Biochemist: The target is a bacterial glycolate utilization protein: MITIDDARRVIAAGEARANEIGVPVNIAVLDAGAHLKAFSRMDGAVLGSIDLAMGKARTAVLFQTTSEAVWEYCKPGAPAHGLELSNGGLTPFAGGISLFARDGTVIGAVGVSGGAVPQDLEIAQAAAASVA

The starting antibody Fv, numbered sequentially along each chain, is: VH: EVQLVQSGAEVKKPGESLKISCKGSGYSIYYYFIGWVRQMPGKGLEWMGIINPYNGYTRYSPSFQGQVTISADKSITTAYLQWSSLKASDTAMYYCARAPKYDRFGLDYWGQGTLVTVSS VL: DIVMTQTPLSSPVTLGQPASISCRSSQSLLHGGIFQYLSWLQQRPGQPPRLLIYKALFRFSGVPDRFSGSGAGTDFTLKISRVEAEDVGVYYCMQSLSLPLTFGGGTKVEIK

Predicted complex (target, then binder):
């Protein structure tokens, strides 16, 4: 289970990268049960991305992977096409990353939204790297 | 675009030390582990261990724990495999390969291999 | 450790005919409800391994569509719909559910 101290480090690392590249974002940290643990709305971040940041993190933790990896199953022709409509709606694109303890168990997830999808991913990667 | 480039072939005598390298390019080190795989002549693949090049965390296969050292230099995106004292039985091809850190994807991109020959 | 068992050990094939390779794991590779952490690798003569299929079903970038993966749980299959000369080599399955990563013993595909 992710601690509040870990969640604060994740957010701080994400904000630092967002500032370095000049992209204000929303950063959500969920625990292993997909409950909100911490959230940051940077000044100037797009309001519509508040829900997306949480959704990306939720998509990642519910499937214990990345939000982008879930798309492989959702896309037309895929084995679980339509999966993105389950769970109240999933956000199956880059910016959500499950966080793992050293023993490989999922302790939570981070989700980032507010820039272009590659920028959101870059920020999410920096955030996730703070927990290792 | 993703490339893993390994150091060249080595011919060594038993008892000598050796450090071979694997330099990654075209991706961020924060998101990937580097793994090492041995292939003995005419044999299959054996996973030796894995390293997080960003923070140095390593995990070894039990068969290789204490036999080799895996290390990395994050400033140049390079992983290393090192022996303090080579044996003739270390003669093999050694591959590095990249693994996504946050998805149990497995090994995606592979280096070209480094042939290590240990003979008296 | 998860044991991976491949069959056959050798698959001589007439050019243009299909090939089928089986891999069995000692425990289920299913995780997260839908992910099958099984990969297929190809090693052409004198070359490094390359990834063909990941998560049991999906072709990696640049892999021709004559390669397909199927299976679930503990039983997986790699199929080559029409073998070409460039497909000669050894094929390995690999599990990535847990460390240590483990490989099947390999299947040699050759043109007869």
């Amino acid at each position: 289970m992710i601690t509040i101290d870990d969640a604060r480090r994740v957010i701080a690392a994400g904000e630092a990268r967002a500032n370095e590249i000049g992209v204000p974002v929303n950063i959500a940290v969920l625990d292993a049960g997909a409950h909100l643990k911490a959230f940051s709305r940077m000044d100037g971040a797009v309001l519509g991305s508040i829900d997306l940041a949480m959704g990306k993190a939720r998509t990642a933790v519910l499937f214990q992977t990345t939000s982008e990896a879930v798309w492989e199953y959702c896309k037309p022709g895929a084995p679980a096409h339509g999966l993105e409509l389950s769970n109240g709606g999933l956000t199956p694109f880059a910016g959500g990353i499950s966080l793992f303890a050293r023993d490989g168990t999922v302790i939570g997830a981070v989700g980032v939204s507010g820039g272009a999808v590659p920028q959101d991913l870059e920020i999410a990667q920096a955030a996730a790297a703070s927990v290792a | 675009e993703v490339q893993l480039v390994q150091s060249g072939a080595e011919v060594k005598k038993p008892g000598e030390s050796l450090k071979i390298s694997c330099k990654g390019s075209g991706y961020s080190i924060y998101y990937y582990f580097i793994g090492w795989v041995r292939q003995m002549p005419g044999k299959g693949l054996e996973w030796m261990g894995i390293i997080n090049p960003y923070n140095g965390y390593t995990r070894y296969s039990p068969s290789f724990q204490g036999q080799v050292t895996i290390s990395a230099d994050k400033s140049i995106t390079t992983a290393y495999l090192q022996w303090s004292s080579l044996k003739a039985s270390d003669t093999a091809m050694y591959y590095c390969a990249r693994a996504p850190k946050y998805d149990r994807f497995g090994l995606d991109y592979w280096g070209q291999g480094t042939l290590v020959t240990v003979s008296s | 450790d998860i044991v991976m068992t491949q069959t056959p050990l050798s698959s001589p094939v007439t050019l243009g005919q299909p090939a089928s390779i089986s891999c069995r794991s000692s425990q289920s590779l299913l995780h997260g409800g839908i992910f099958q952490y099984l990969s297929w690798l190809q090693q052409r003569p004198g070359q490094p391994p390359r990834l063909l299929i990941y998560k049991a079903l999906f072709r990696f970038s640049g892999v021709p569509d004559r390669f397909s993966g199927s299976g679930a749980g503990t039983d997986f299959t790699l199929k080559i719909s029409r073998v070409e000369a460039e497909d000669v080599g050894v094929y390995y399955c690999m599990q990535s559910l847990s460390l240590p990563l483990t490989f099947g013993g390999g299947t040699k595909v050759e043109i007869k």

Structural biologist: Every structure and binding effect here is computed rather than measured.

Biochemist: What would you expect from the heavy-chain replacement H:D103P?

Structural biologist: Expect much weaker binding. H:Asp103, in CDR-H3, hydrogen-bonds to target Thr65. Proline's side chain cannot do that and may also distort the loop, though the mutant has no reliable bound model to show it.

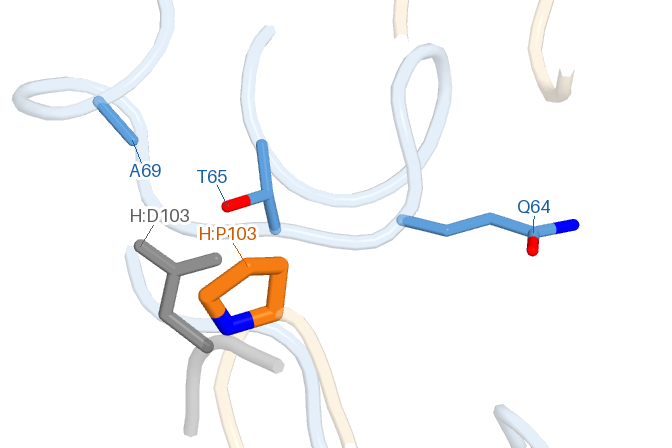
H:D103P near target Gln64, Thr65 and Ala69, with the old side chain gray, the new one orange and target residues blue. Throughout, dashed lines are the polar contacts of just the one model drawn; the description keeps to bonds found in a majority of the models.

Biochemist: How does H:K101W compare with the starting design?

Structural biologist: Predicted binding is badly impaired. H:Lys101 in CDR-H3 only grazes target Ala129 and Ala132, and the mutant cannot be placed with confidence, so contacts explain little.

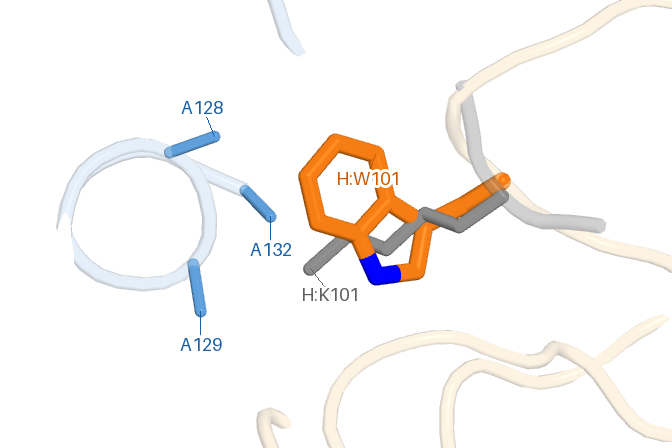
H:K101W near target Ala128, Ala129 and Ala132.

Biochemist: Is L:F35M, in the light chain, predicted to be an improvement?

Structural biologist: Yes, an improvement. L:Phe35 in CDR-L1 rests against target Phe63, Thr65, Val70 and Tyr73, while methionine keeps Val70 and Tyr73. A flexible hydrophobic chain may fit this patch more comfortably than a rigid ring. This mutant becomes the template for further replacements.

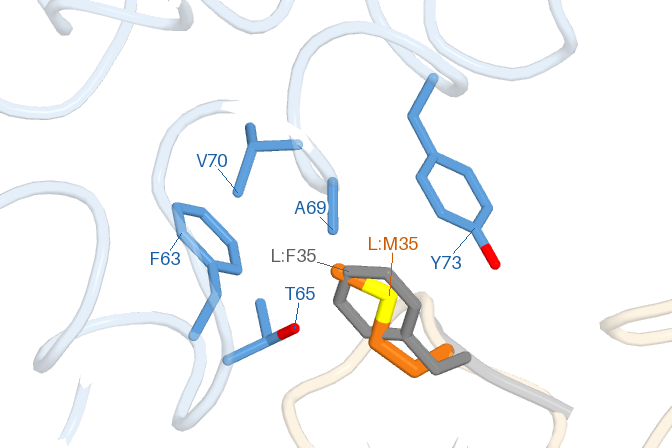
L:F35M near target Phe63, Thr65, Ala69, Val70 and Tyr73.

Biochemist: Does L:L99Q improve binding?

Structural biologist: No, it is predicted to be roughly neutral. Neither side chain at this CDR-L3 position touches the target consistently, which may be why polarity matters little. The template keeps leucine.

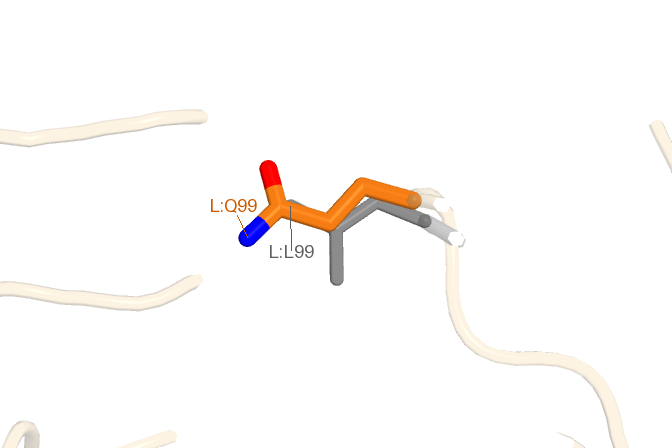
L:L99Q, with no target residue close enough to draw.

Biochemist: Would L:I34F strengthen the grip?

Structural biologist: No, modelled binding stays about where it is. L:Ile34 in CDR-L1 lies against target Phe63 and Tyr73. Phenylalanine also reaches target Leu83, and L:Met35 picks up target Thr65, but the extra contact brings no clear benefit. Isoleucine stays.

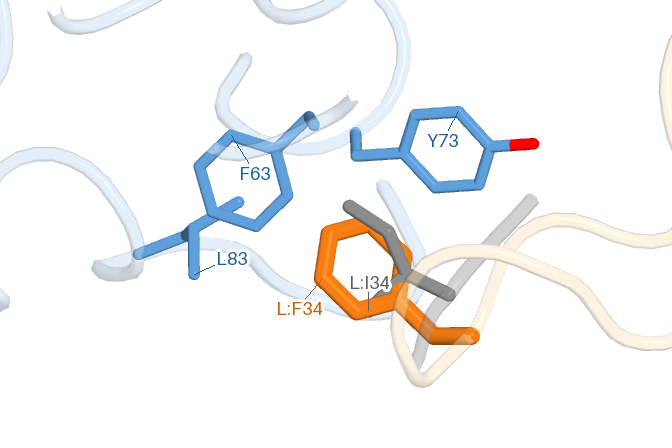
L:I34F near target Phe63, Tyr73 and Leu83.

Biochemist: What would you expect from H:R104D, L:H31Y and L:I34L together?

Structural biologist: Expect far weaker binding. In the template, H:Arg104 of CDR-H3 hydrogen-bonds to the backbone of target Gly104, L:His31 of CDR-L1 to target Gln64, and L:Ile34 touches the aromatic patch. Reversing a charge and enlarging the histidine could break both bonds, but there is no dependable bound model, and no single replacement can be blamed.

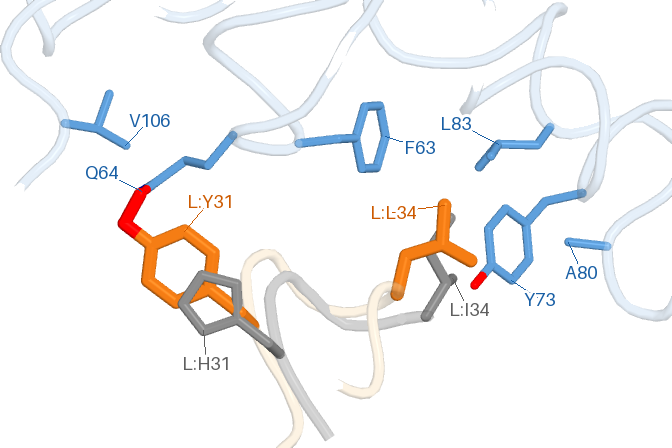
L:I34L and L:H31Y near target Phe63, Gln64, Tyr73 and Leu83.

Biochemist: How does combining H:Y102E, L:H31A and L:I34V compare with the template?

Structural biologist: Predicted binding is severely impaired, with no convincing docked arrangement. H:Tyr102 in CDR-H3 normally covers target Ile97 and Ala128 and hydrogen-bonds to the backbone of target Ala128 and Ala129. Glutamate plausibly suits that nonpolar surface poorly, while the smaller light-chain residues may lose hold of target Gln64, Phe63 and Tyr73. These effects cannot be separated.

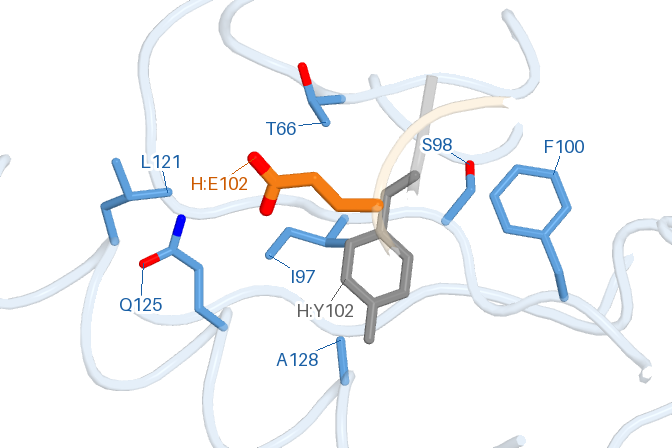
H:Y102E near target Ile97, Phe100, Gln125 and Ala128.

Biochemist: Is H:K101Y predicted to improve on the template?

Structural biologist: No, a large step backward. Here H:Lys101 merely brushes target Phe100, yet tyrosine, like tryptophan, leaves no trustworthy complex. Perhaps the loop cannot accommodate an aromatic ring there, or needs the positive charge.

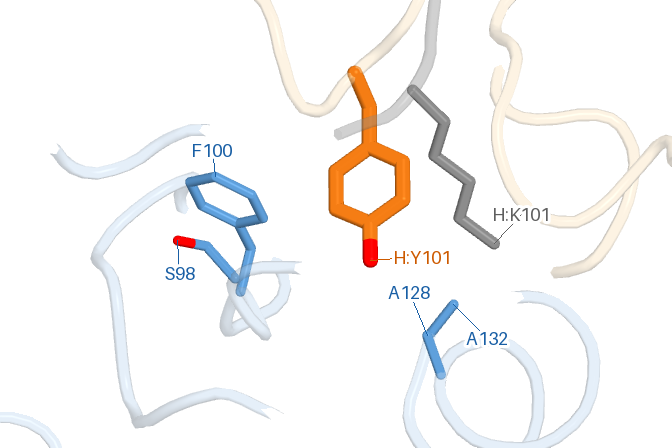
H:K101Y near target Ser98, Phe100, Ala128 and Ala132.

Biochemist: Does L:G32A with L:L57I improve binding?

Structural biologist: Yes, in the prediction, and both enter the template. L:Gly32 in CDR-L1 hardly reaches target Phe63, whereas alanine, with its added methyl group, settles against it. In CDR-L2, L:Ile57 touches target Pro79 just as leucine does. L:Met35 also gains target Thr65, and L:Lys55 forms a salt bridge with target Glu72. Either replacement, or both, could be responsible.

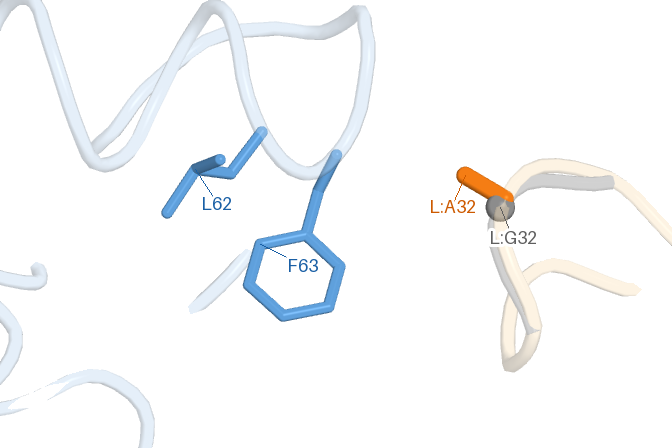
L:G32A near target Leu62 and Phe63.

Biochemist: Would H:Y31V, L:Y54N and L:I57L together strengthen the grip?

Structural biologist: No, the modelled grip weakens greatly. H:Val31 in CDR-H1 still meets target Gln125, and L:Leu57 still meets target Pro79. But the framework residue L:Tyr54 hydrogen-bonds to target Glu72 and leans against it, while the shorter asparagine makes no lasting contact. The L:Lys55 salt bridge disappears too. Releasing Glu72 is a plausible cause, although this mutant does not isolate it.

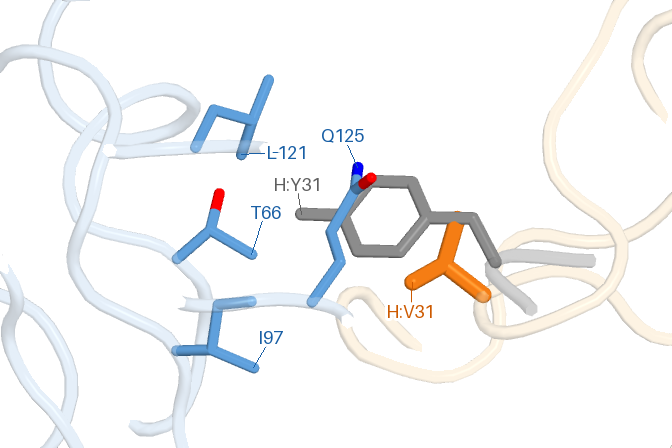
H:Y31V near target Thr66, Ile97, Leu121 and Gln125.

Biochemist: What would you expect from L:G33E?

Structural biologist: Expect weaker binding. Neither residue at this CDR-L1 position engages the target steadily, and H:Tyr102 even gains a hydrogen bond to the backbone of target Ala128, so contacts do not explain the loss. The loop may need glycine's flexibility. The template stands.

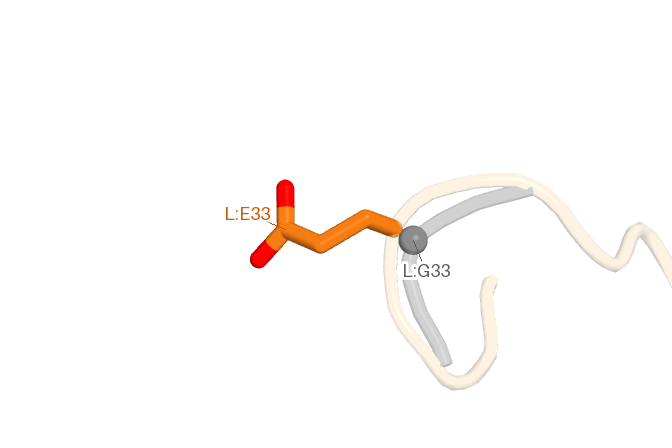
L:G33E, with no target residue near enough to show.

Biochemist: How does L:P100T compare with the template?

Structural biologist: Predicted binding improves, so threonine is kept. Neither residue at this CDR-L3 position holds a contact with the target. Elsewhere, H:Tyr102 and L:His31 gain hydrogen bonds to the backbones of target Ala128 and Gln64 respectively, and H:Asp103 meets target Ala69. Removing proline may let neighbouring loops settle differently.

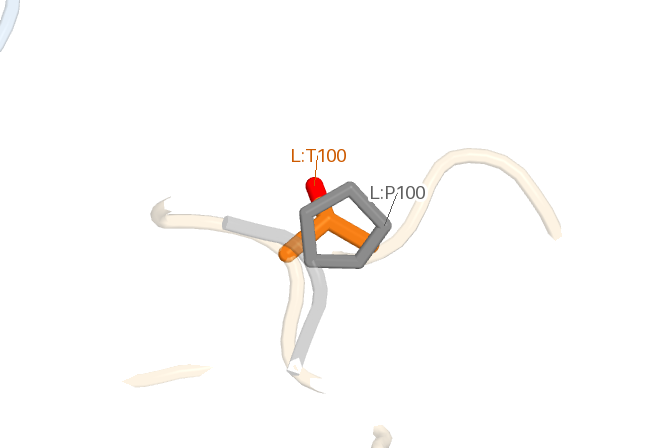
L:P100T, with no target residue within drawing range.

Biochemist: Is H:D103Q predicted to be an improvement?

Structural biologist: No, a step backward. H:Asp103 sits near the like charge of target Glu72, but hydrogen-bonds to target Thr65. Glutamine removes the charge and loses that bond, resting against target Thr66 and Ala69. Meanwhile H:Arg104 gains a bond to the backbone of target Gly104, L:His31 shifts its bond from the backbone to the side chain of target Gln64, and H:Tyr31 loses target Ile97. Together with the proline result, this suggests that the Thr65 bond outweighs any repulsion. Aspartate stays.

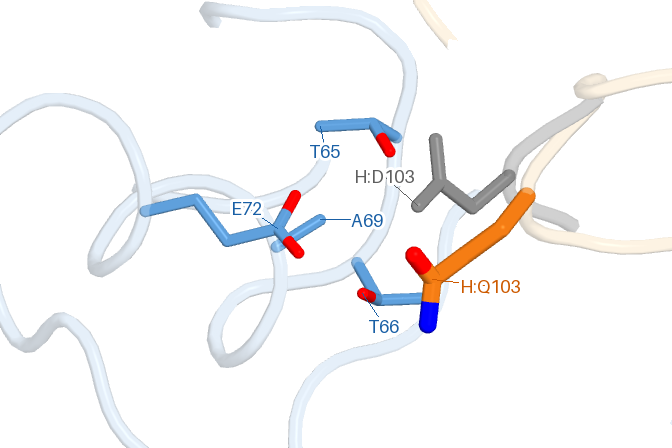
H:D103Q near target Thr65, Thr66, Ala69 and Glu72.

Biochemist: Does combining H:Y31N, L:L97V and L:L99Q improve binding?

Structural biologist: Yes, computed binding improves, and all three are kept. H:Tyr31 lies against target Ile97 and Gln125; asparagine gives up Ile97 but adds a hydrogen bond to Gln125, a natural partner for an amide. In CDR-L3, neither L:Leu97 nor L:Val97 makes steady contact, and L:Gln99 touches target Asp103 as leucine does. H:Arg104 gains target Phe100, while H:Tyr30 loses target Ala129 and H:Tyr102 its bond to target Ala128. L:L99Q alone is neutral on an earlier template, but the credit here cannot be assigned.

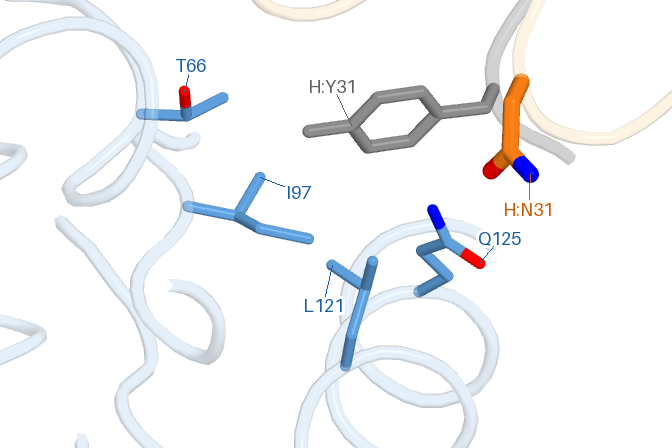
H:Y31N near target Thr66, Ile97, Leu121 and Gln125.

Biochemist: Which design is best overall?

Structural biologist: That last mutant, carrying H:Y31N, L:G32A, L:F35M, L:L57I, L:L97V, L:L99Q and L:P100T. Its interface is confidently modelled, and it is predicted to bind far better than the start: VH: EVQLVQSGAEVKKPGESLKISCKGSGYSIYNYFIGWVRQMPGKGLEWMGIINPYNGYTRYSPSFQGQVTISADKSITTAYLQWSSLKASDTAMYYCARAPKYDRFGLDYWGQGTLVTVSS VL: DIVMTQTPLSSPVTLGQPASISCRSSQSLLHAGIMQYLSWLQQRPGQPPRLLIYKAIFRFSGVPDRFSGSGAGTDFTLKISRVEAEDVGVYYCMQSVSQTLTFGGGTKVEIK

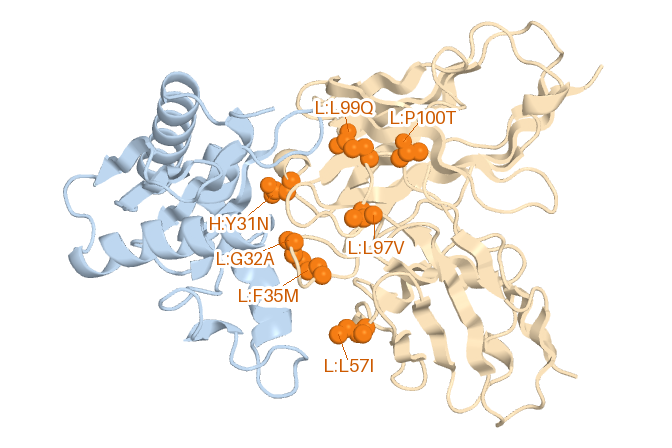
The final complex, with the target pale blue, the binder pale orange and side chains that differ from the start as orange spheres.

Biochemist: What does this target want from a binder?

Structural biologist: The predictions favor modest hydrophobic side chains, L:Ala32, L:Ile34 and L:Met35, against the target's Phe63 and Tyr73 patch, where phenylalanine offers no advantage at either position tried. They favor a long hydrogen-bond donor and a positive charge, L:Tyr54 and L:Lys55, at target Glu72, with L:Phe58 alongside, L:Ile57 on target Pro79 and polar L:His31 at target Gln64.

In the heavy chain, they favor aromatic H:Tyr102 over target Ile97, Phe100 and Ala128, the short acceptor H:Asp103 at target Thr65, and possibly an amide, H:Asn31, at target Gln125. They argue against aromatics in place of H:Lys101, proline or glutamine in place of H:Asp103, and glutamate in place of L:Gly33. Making H:Tyr102 or H:Arg104 acidic, or shortening L:Tyr54, also looks risky, though that evidence comes only from combined replacements.